# Reshaping a minibinder against the CRP-like protein Clp

The target was the bacterial CRP-like protein Clp.

Target sequence: MRQIDIGRVLANLPLFQQLRESELTNLAAGTREVGLSKGQILFQKGTPLDGFYVVVHGQIKLAFSSPQGHEKVVSIVGPGQSFGEAVMFMEKPCPVFAQALEDTRLLYIAKQGIFAAIDHDSAFARRMLAGLSMRLHGLIRDVEDYSLHSSTQRVIGFLLQLAGTSAGGPVEFELPASKHIIASRLNLTPETLSRILHGLSELGQIAVKGRRITVLDMARLRQFDELPRPPCAKDG

Starting binder sequence: DDDDDDDAFILLLFILSSLFNNARSPESIKEKLSIARDILRENGLDDRFDPNSSELDFLRSLFRMVFRRFFGDDDDAFAFFRRR

The predicted pose of the binder on its target:
């Protein structure tokens, strides 16, 4: 027998992570379960949403049809994930349709309960803002780490391609073009390319002298996965 | 024309909300930002974005554009205040 603890599901949502248990209980009282069969349409494009959804089991496809008739998938939403909050808060028609990709169980959290709480309890609103602020900070950090990692991997791949398959000691080669041209080929700014080369040099992965690059240890560079994340804590 | 702009901006808002609430992996972040870029291109909004900008700069610019659409411009606020 499956039991859905609505309060626990809601507590894991970023918007609600700072709410008190009594506040979650009140929201849960206005929350209902929705079951869908595989292939069933939950709502069409243009539907006004008087709440938002959380997936408990299954998967929801969110998509729209292009003018050419091709389906464009915006998101596939799985357990613990939510959708529809923004259009609910902004009170705009939903820009996508929602379809179950398998047998699916959802929670539908009523807009009325959330808006009433915001309107009558400034502490509730402040706790939601705290949750929002914490998630925003985390998302910015995740994007920074992803962008640097992806750019670094493109540069490493390019250097390894130039270095070839030597198994011995340090491998030295000359860059085949200016840093401006190489950056363009790798979809980077010249400044970003220079920062990555400098970082690899500081970490002992390469040596740079003008256009001449020395890879100090081929196996070590091959295994280099990401630049270290800056420490958050200050020296005490 | 406003209706067409609204549709694109609501869709971008939907993507930003999905990033905000659900995206935790590099692949998920990359996928959603790629979809946002496609939406911008298909709606003629991509000329305001540097295609070589970092993902963080793109995200900041995207948020600023969506915010201005739904909450107004500071310049409009100053003009209104000065008329009074």
């Amino acid at each position: 027998m499956r039991q859905i603890d609505i309060g626990r599901v809601l507590a894991n949502l970023p918007l609600f992570q700072q709410l008190r248990e009594s506040e979650l209980t009140n929201l849960a009282a206005g929350t209902r379960e929705v079951g869908l069969s595989k292939g069933q349409i939950l709502f069409q494009k243009g539907t006004p949403l008087d709440g938002f959804y959380v997936v408990v089991h299954g998967q929801i496809k969110l998509a729209f049809s292009s003018p050419q008739g091709h389906e464009k998938v915006v998101s596939i939403v799985g357990p613990g994930q939510s959708f529809g909050e923004a259009v609910m808060f902004m009170e705009k028609p939903c820009p996508v349709f929602a379809q179950a990709l398998e047998d699916t169980r959802l929670l539908y959290i009523a807009k009325q309960g959330i808006f009433a709480a915001i309107d009558h309890d400034s502490a509730f609103a402040r706790r939601m803002l705290a949750g929002l602020s914490m998630r925003l900070h985390g998302l910015i950090r995740d994007v920074e780490d992803y962008s640097l990692h992806s750019s670094t991997q493109r540069v490493i791949g390019f250097l390894l391609q130039l270095a070839g398959t030597s198994a011995g000691g340090p491998v030295e080669f000359e860059l085949p073009a200016s840093k401006h041209i190489i950056a363009s080929r790798l979809n980077l700014t010249p400044e970003t390319l220079s920062r990555i080369l400098h970082g690899l040099s500081e970490l002992g992965q390469i040596a740079v002298k003008g256009r001449r690059i020395t890879v100090l240890d081929m196996a070590r560079l091959r295994q280099f996965d990401e630049l270290p994340r800056p420490p958050c804590a200050k020296d005490g | 024309d406003d209706d067409d702009d609204d549709d694109a901006f609501i869709l971008l808002l939907f993507i930003l909300s999905s990033l905000f609430n659900n995206a935790r992996s590099p692949e998920s972040i990359k996928e959603k930002l790629s979809i946002a870029r496609d939406i911008l291109r298909e709606n003629g909004l991509d000329d305001r974005f540097d295609p070589n900008s970092s993902e963080l700069d793109f995200l900041r610019s995207l948020f600023r554009m969506v915010f201005r659409r739904f909450f107004g411009d500071d310049d409009d606020a100053f003009a209104f205040f000065r008329r009074r």

Every structure and outcome here is a computed prediction, not a laboratory measurement.

## 1. I29L

Variant I29L brought a predicted loss of affinity. In the binder's second helix, I29 had rested against target D142 and V143. Leucine kept V143 but traded D142 for the target's Y146. The two side chains are equal in size, so isoleucine's branching may simply have fitted this target helix better. The starting design remained the parent sequence.

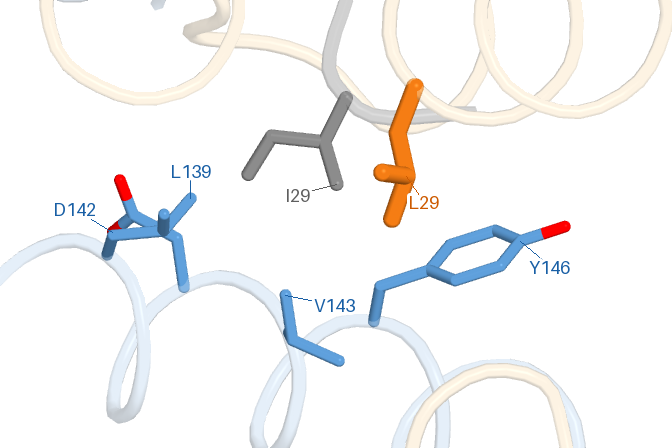
I29L beside target L139, D142, V143 and Y146, with the old side chain in gray, the new one in orange and target residues in blue. In every panel, a dashed line is a polar contact in that particular model; the text follows the consensus of the predictions, so the two can differ.

## 2. E55S

The E55S variant was predicted to bind about as well as the parent sequence. E55, in the binder's third helix, had leaned on target Y146, whereas the shorter serine only grazed target V143. The glutamate's contact apparently contributed little, and the substitution was not kept.

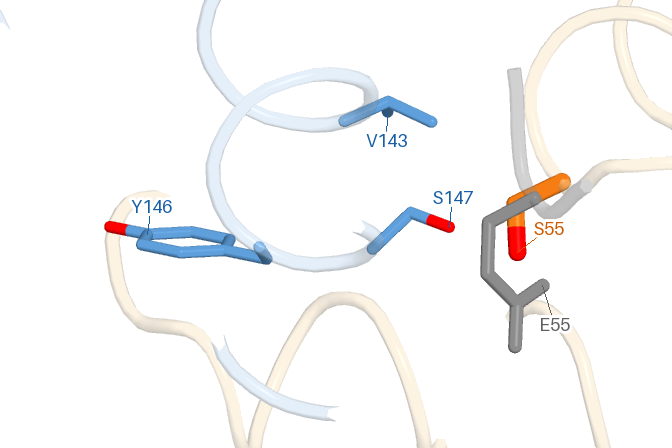
E55S near target V143, Y146 and S147.

## 3. F14R+E55Y

Once F14R+E55Y was in the sequence, predicted affinity was far lower. F14, in the binder's first helix, had nestled among target L62, V87, C94, P95 and V96. The variant could not be placed reliably on the target, so its contacts are unknown. Putting a charge into that hydrophobic pocket is the likeliest cause, though the tyrosine at binder position 55 may have contributed. Both were dropped.

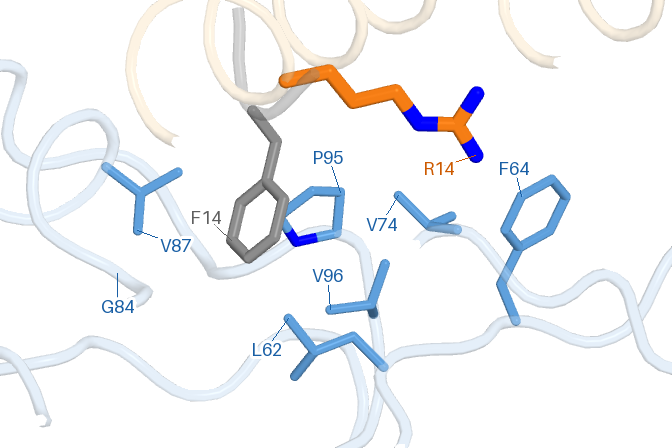
F14R laid onto the parent's pose, among target residues including L62, V87, P95 and V96.

## 4. L11A+L13E

Variant L11A+L13E produced a large predicted loss of affinity. In the binder's first helix, L11 had touched target F64 and P95, and L13 had touched target A86 and M90. Alanine retained only F64, and glutamate only M90. Shrinking one leucine and replacing the other with a charge probably left this nonpolar surface poorly covered. A new contact between binder I39 and target K72 did not compensate, and the pair was discarded.

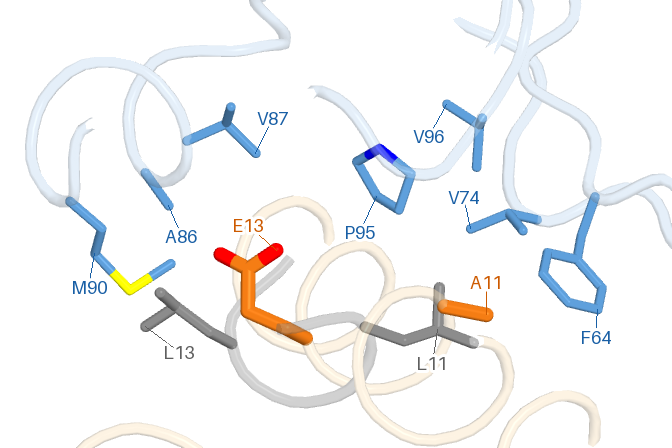
L11A+L13E with target residues including F64, A86, M90 and P95.

## 5. N22F+E55Q+R60E

The N22F+E55Q+R60E variant was modelled as a weaker binder than the parent sequence. N22, at the end of the binder's first helix, had touched target Q81 and hydrogen-bonded to the backbone of target S82. Phenylalanine lost that bond, while keeping Q81 and adding contact with target V77 and a backbone hydrogen bond to target R135.

In the binder's third helix, Q55 still met target Y146, and E60 lost the arginine's faint contact with target E144. The missing S82 bond is a plausible cause, but other contacts shifted too, and no substitution was isolated. None was kept.

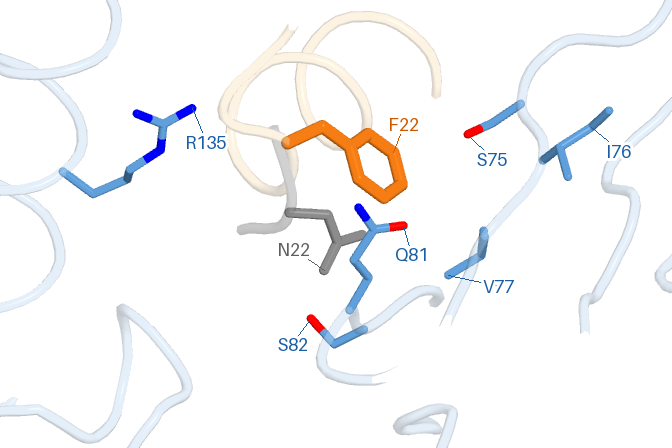
N22F with target residues including V77, Q81, S82 and R135.

## 6. L11P+R24F

With L11P+R24F in place, predicted affinity fell. Binder P11 still met target F64 and P95, but proline tends to strain a helix. In the loop after that helix, F24 removed a positive charge from beside target R135, yet only brushed R135 and D142. Binder F20 lost its packing against R135, and binder A23 its backbone hydrogen bond to it. Either substitution could have been responsible, and the parent sequence stood.

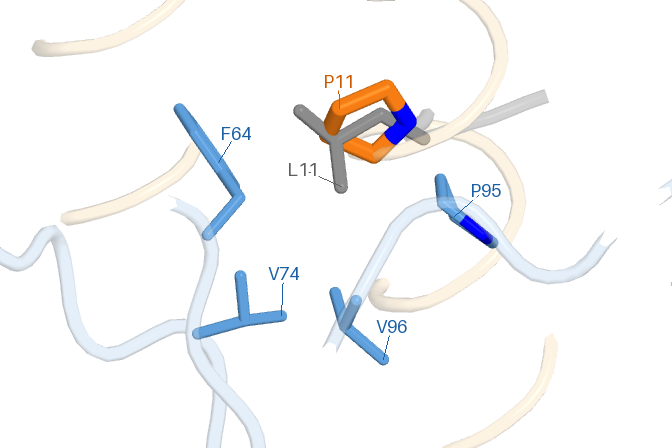
L11P beside target F64, V74, P95 and V96.

## 7. I35F

Variant I35F left predicted affinity roughly level. Both side chains reached target V74 from the binder's second helix. With the larger ring present, binder F14 lost touch with target V87, and binder I15 with target V74. The added bulk seemed to offer no net benefit, so I35 stayed.

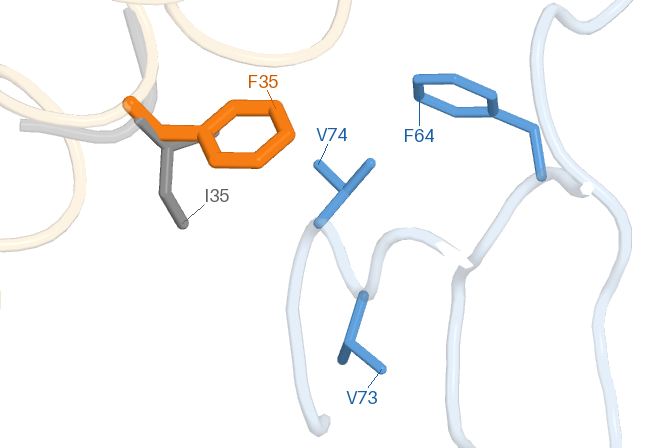
I35F near target F64, V73 and V74.

## 8. L19I

The L19I variant was much like the parent sequence in predicted binding. From the binder's first helix, isoleucine preserved both the contact with target L139 and the backbone hydrogen bond to target R135. That likely explains the tie, although binder F20 slipped away from target L136. L19 was retained.

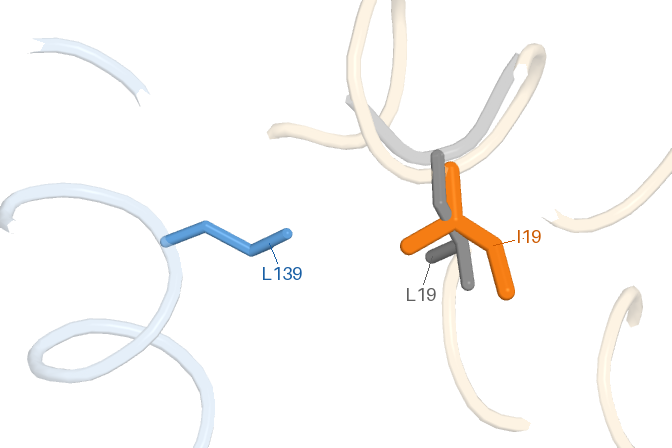
L19I beside target L139.

## 9. N21M

Once N21M was in the sequence, predicted affinity was higher. N21, in the binder's first helix, had hydrogen-bonded to target E85. Methionine still lay against E85 and also reached target P14 and L15, while binder S17 took over hydrogen bonding to E85. The longer, flexible side chain probably helped by covering nonpolar surface that asparagine had missed. This variant became the parent sequence.

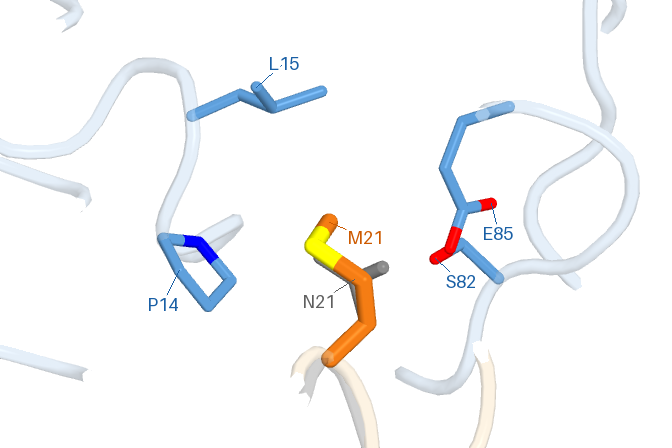
N21M with target P14, L15, S82 and E85.

## 10. M21H+R24Y

Variant M21H+R24Y led to a predicted loss of affinity. Binder H21 kept target L15 and E85 but lost P14, and binder Y24 only skimmed target Q81 and D142. Binder F20 also lost its hold on target R135, although binder N22 gained a backbone hydrogen bond there.

Histidine may have suited the nonpolar patch less well than methionine. However, contacts with R135 had been disturbed in both variants that replaced binder R24, so the cause remained open. Neither substitution was kept.

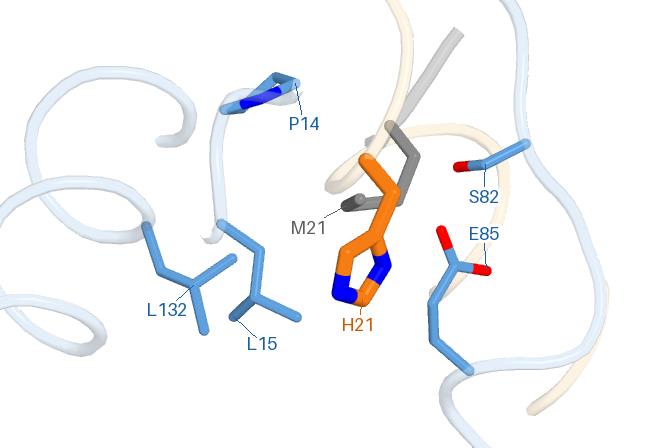
M21H with target residues including P14, L15 and E85.

## 11. D38E

The D38E variant was expected to bind about as strongly as the parent sequence. D38, in the binder's second helix, had scarcely reached target K72, and the longer glutamate formed a salt bridge with it. That may have added little because binder E42 already paired with the same lysine. D38 stayed.

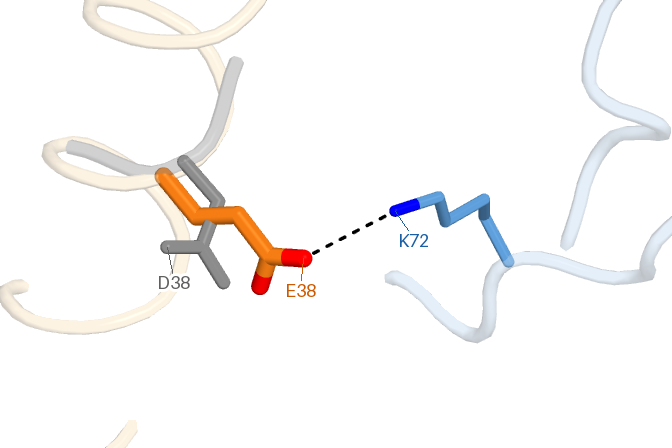
D38E beside target K72.

## 12. D6E+S18Q

With D6E+S18Q in the binder's first helix, predicted affinity rose. D6 had made no lasting contact, whereas E6 formed a salt bridge with target K92. Binder S18 had only grazed target S75, but Q18 lay against target L62, S75 and F83 and hydrogen-bonded to S75 and the S82 backbone.

Hydrogen bonds from binder S17 to target E85 and from binder K32 to target S75 disappeared. The longer side chains presumably more than made up for them, though their separate contributions are unknown. Both entered the parent sequence.

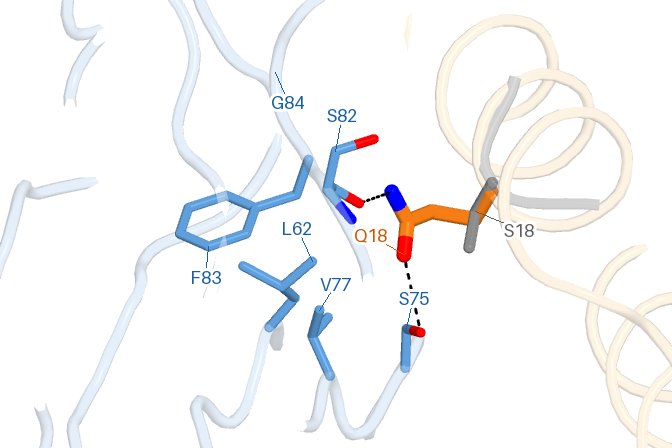
S18Q among target residues including L62, S75, S82 and F83.

## 13. F20I+I35L+E55D

The F20I+I35L+E55D variant was predicted to bind more strongly than the parent sequence. Binder I20 kept its contact and backbone hydrogen bond with target R135 but gave up the phenylalanine's reach to target L132, L136 and L139. The binder's third helix filled in, with L59 meeting target L139 and F63 meeting target L136.

Binder L35 still touched target V74, while binder D55 turned a marginal contact with target Y146 into a hydrogen bond and closer packing. Either that bond or the third helix's new nonpolar contacts could explain the gain. All three substitutions were carried forward.

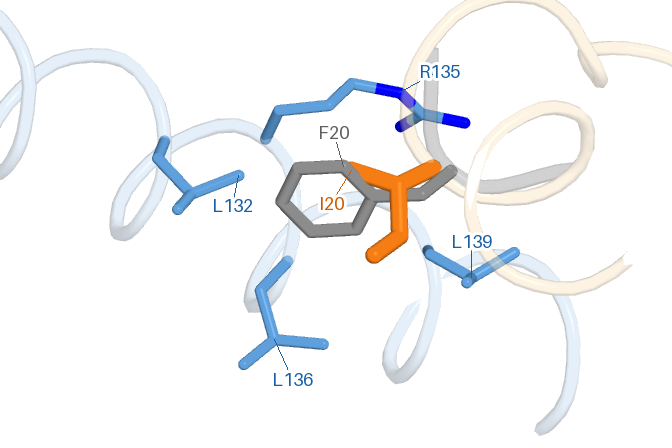
F20I near target L132, R135, L136 and L139.

## 14. K32H+R60I+A77L

Variant K32H+R60I+A77L gave about the same predicted affinity as the parent sequence. In the binder's second helix, H32 hydrogen-bonded to target S75 and the backbone of target V74, residues that lysine had only brushed. Binder I60 lost a slight contact with target E144, and position 77, in the binder's fourth helix, stayed clear of the interface. Lost contacts, from binder M21 to target E85 and binder L56 to target I140, may have offset the gains. The variant was not adopted.

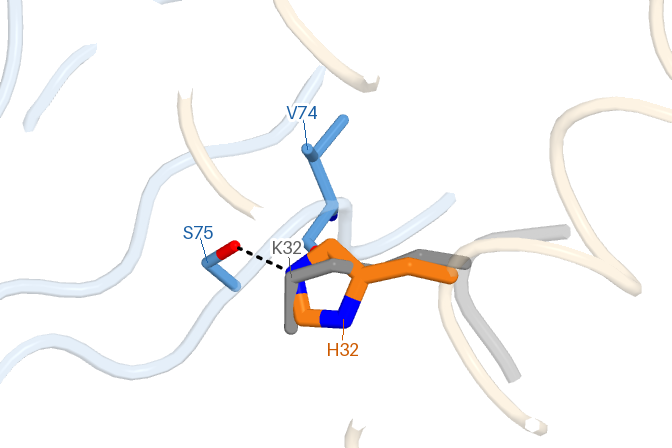
K32H beside target V74 and S75.

## 15. L35A+L59F

Once L35A+L59F was in the sequence, predicted affinity was lower. Binder A35 no longer reached target V74, which also lost contact with binder F14. Binder F59 still met target L139, but its neighbors L56 and F63 parted from target I140 and L136, respectively. Poorer packing at either site could have outweighed a new salt bridge from binder R60 to target E144. The pair was discarded.

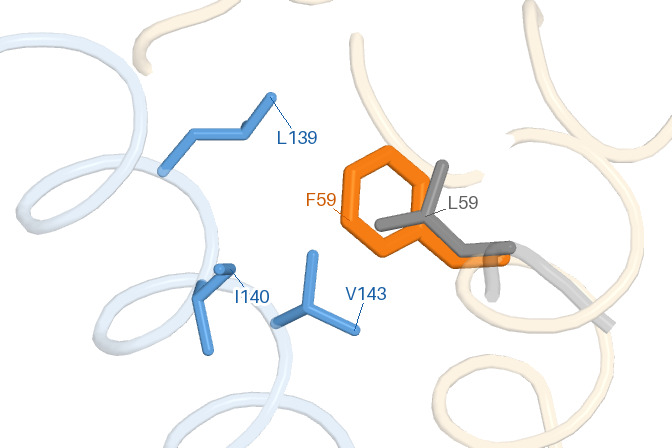
L59F near target L139, I140 and V143.

## The resulting design

The best design was variant 13, which carried D6E+S18Q+F20I+N21M+I35L+E55D relative to the start. Its predicted binding was far better than the starting design's, and its interface was modelled with confidence.

Final binder sequence: DDDDDEDAFILLLFILSQLIMNARSPESIKEKLSLARDILRENGLDDRFDPNSSDLDFLRSLFRMVFRRFFGDDDDAFAFFRRR

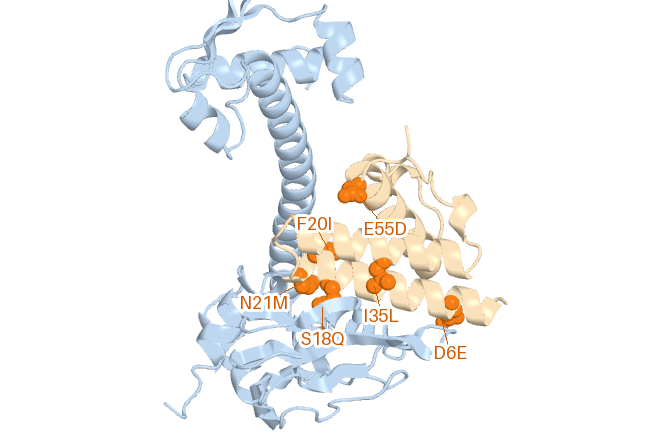
The whole final complex, with the target in pale blue, the binder in pale orange and side chains that differ from the start as orange spheres.

## What Clp wants from a binder

The predictions favored a hydrophobic face on the binder's first helix: aromatic F14 in the pocket around target L62, V87 and V96, leucines at 11 and 13, and methionine at 21 reaching target P14 and L15. The other helices supplied isoleucine at 29, a sizeable nonpolar residue at 35 against target V74, and L56, L59 and F63 along the target helix from L136 to E144.

Around that core, the favored design had polar side chains that reached specific partners: binder Q18 and N22 to the target's S82 backbone, D55 to target Y146, and E6 and E42 to target K92 and K72, respectively. The binder's backbone at 19, 20 and 23 held target R135.

The predictions disfavored leucine at binder position 29, and extra polar bonds from 32 or 38 brought no clear gain. Combined substitutions also suggested, less directly, avoiding charge at binder positions 13 and 14, alanine at 11 or 35, proline at 11, and aromatic replacements at 21, 22 or 24.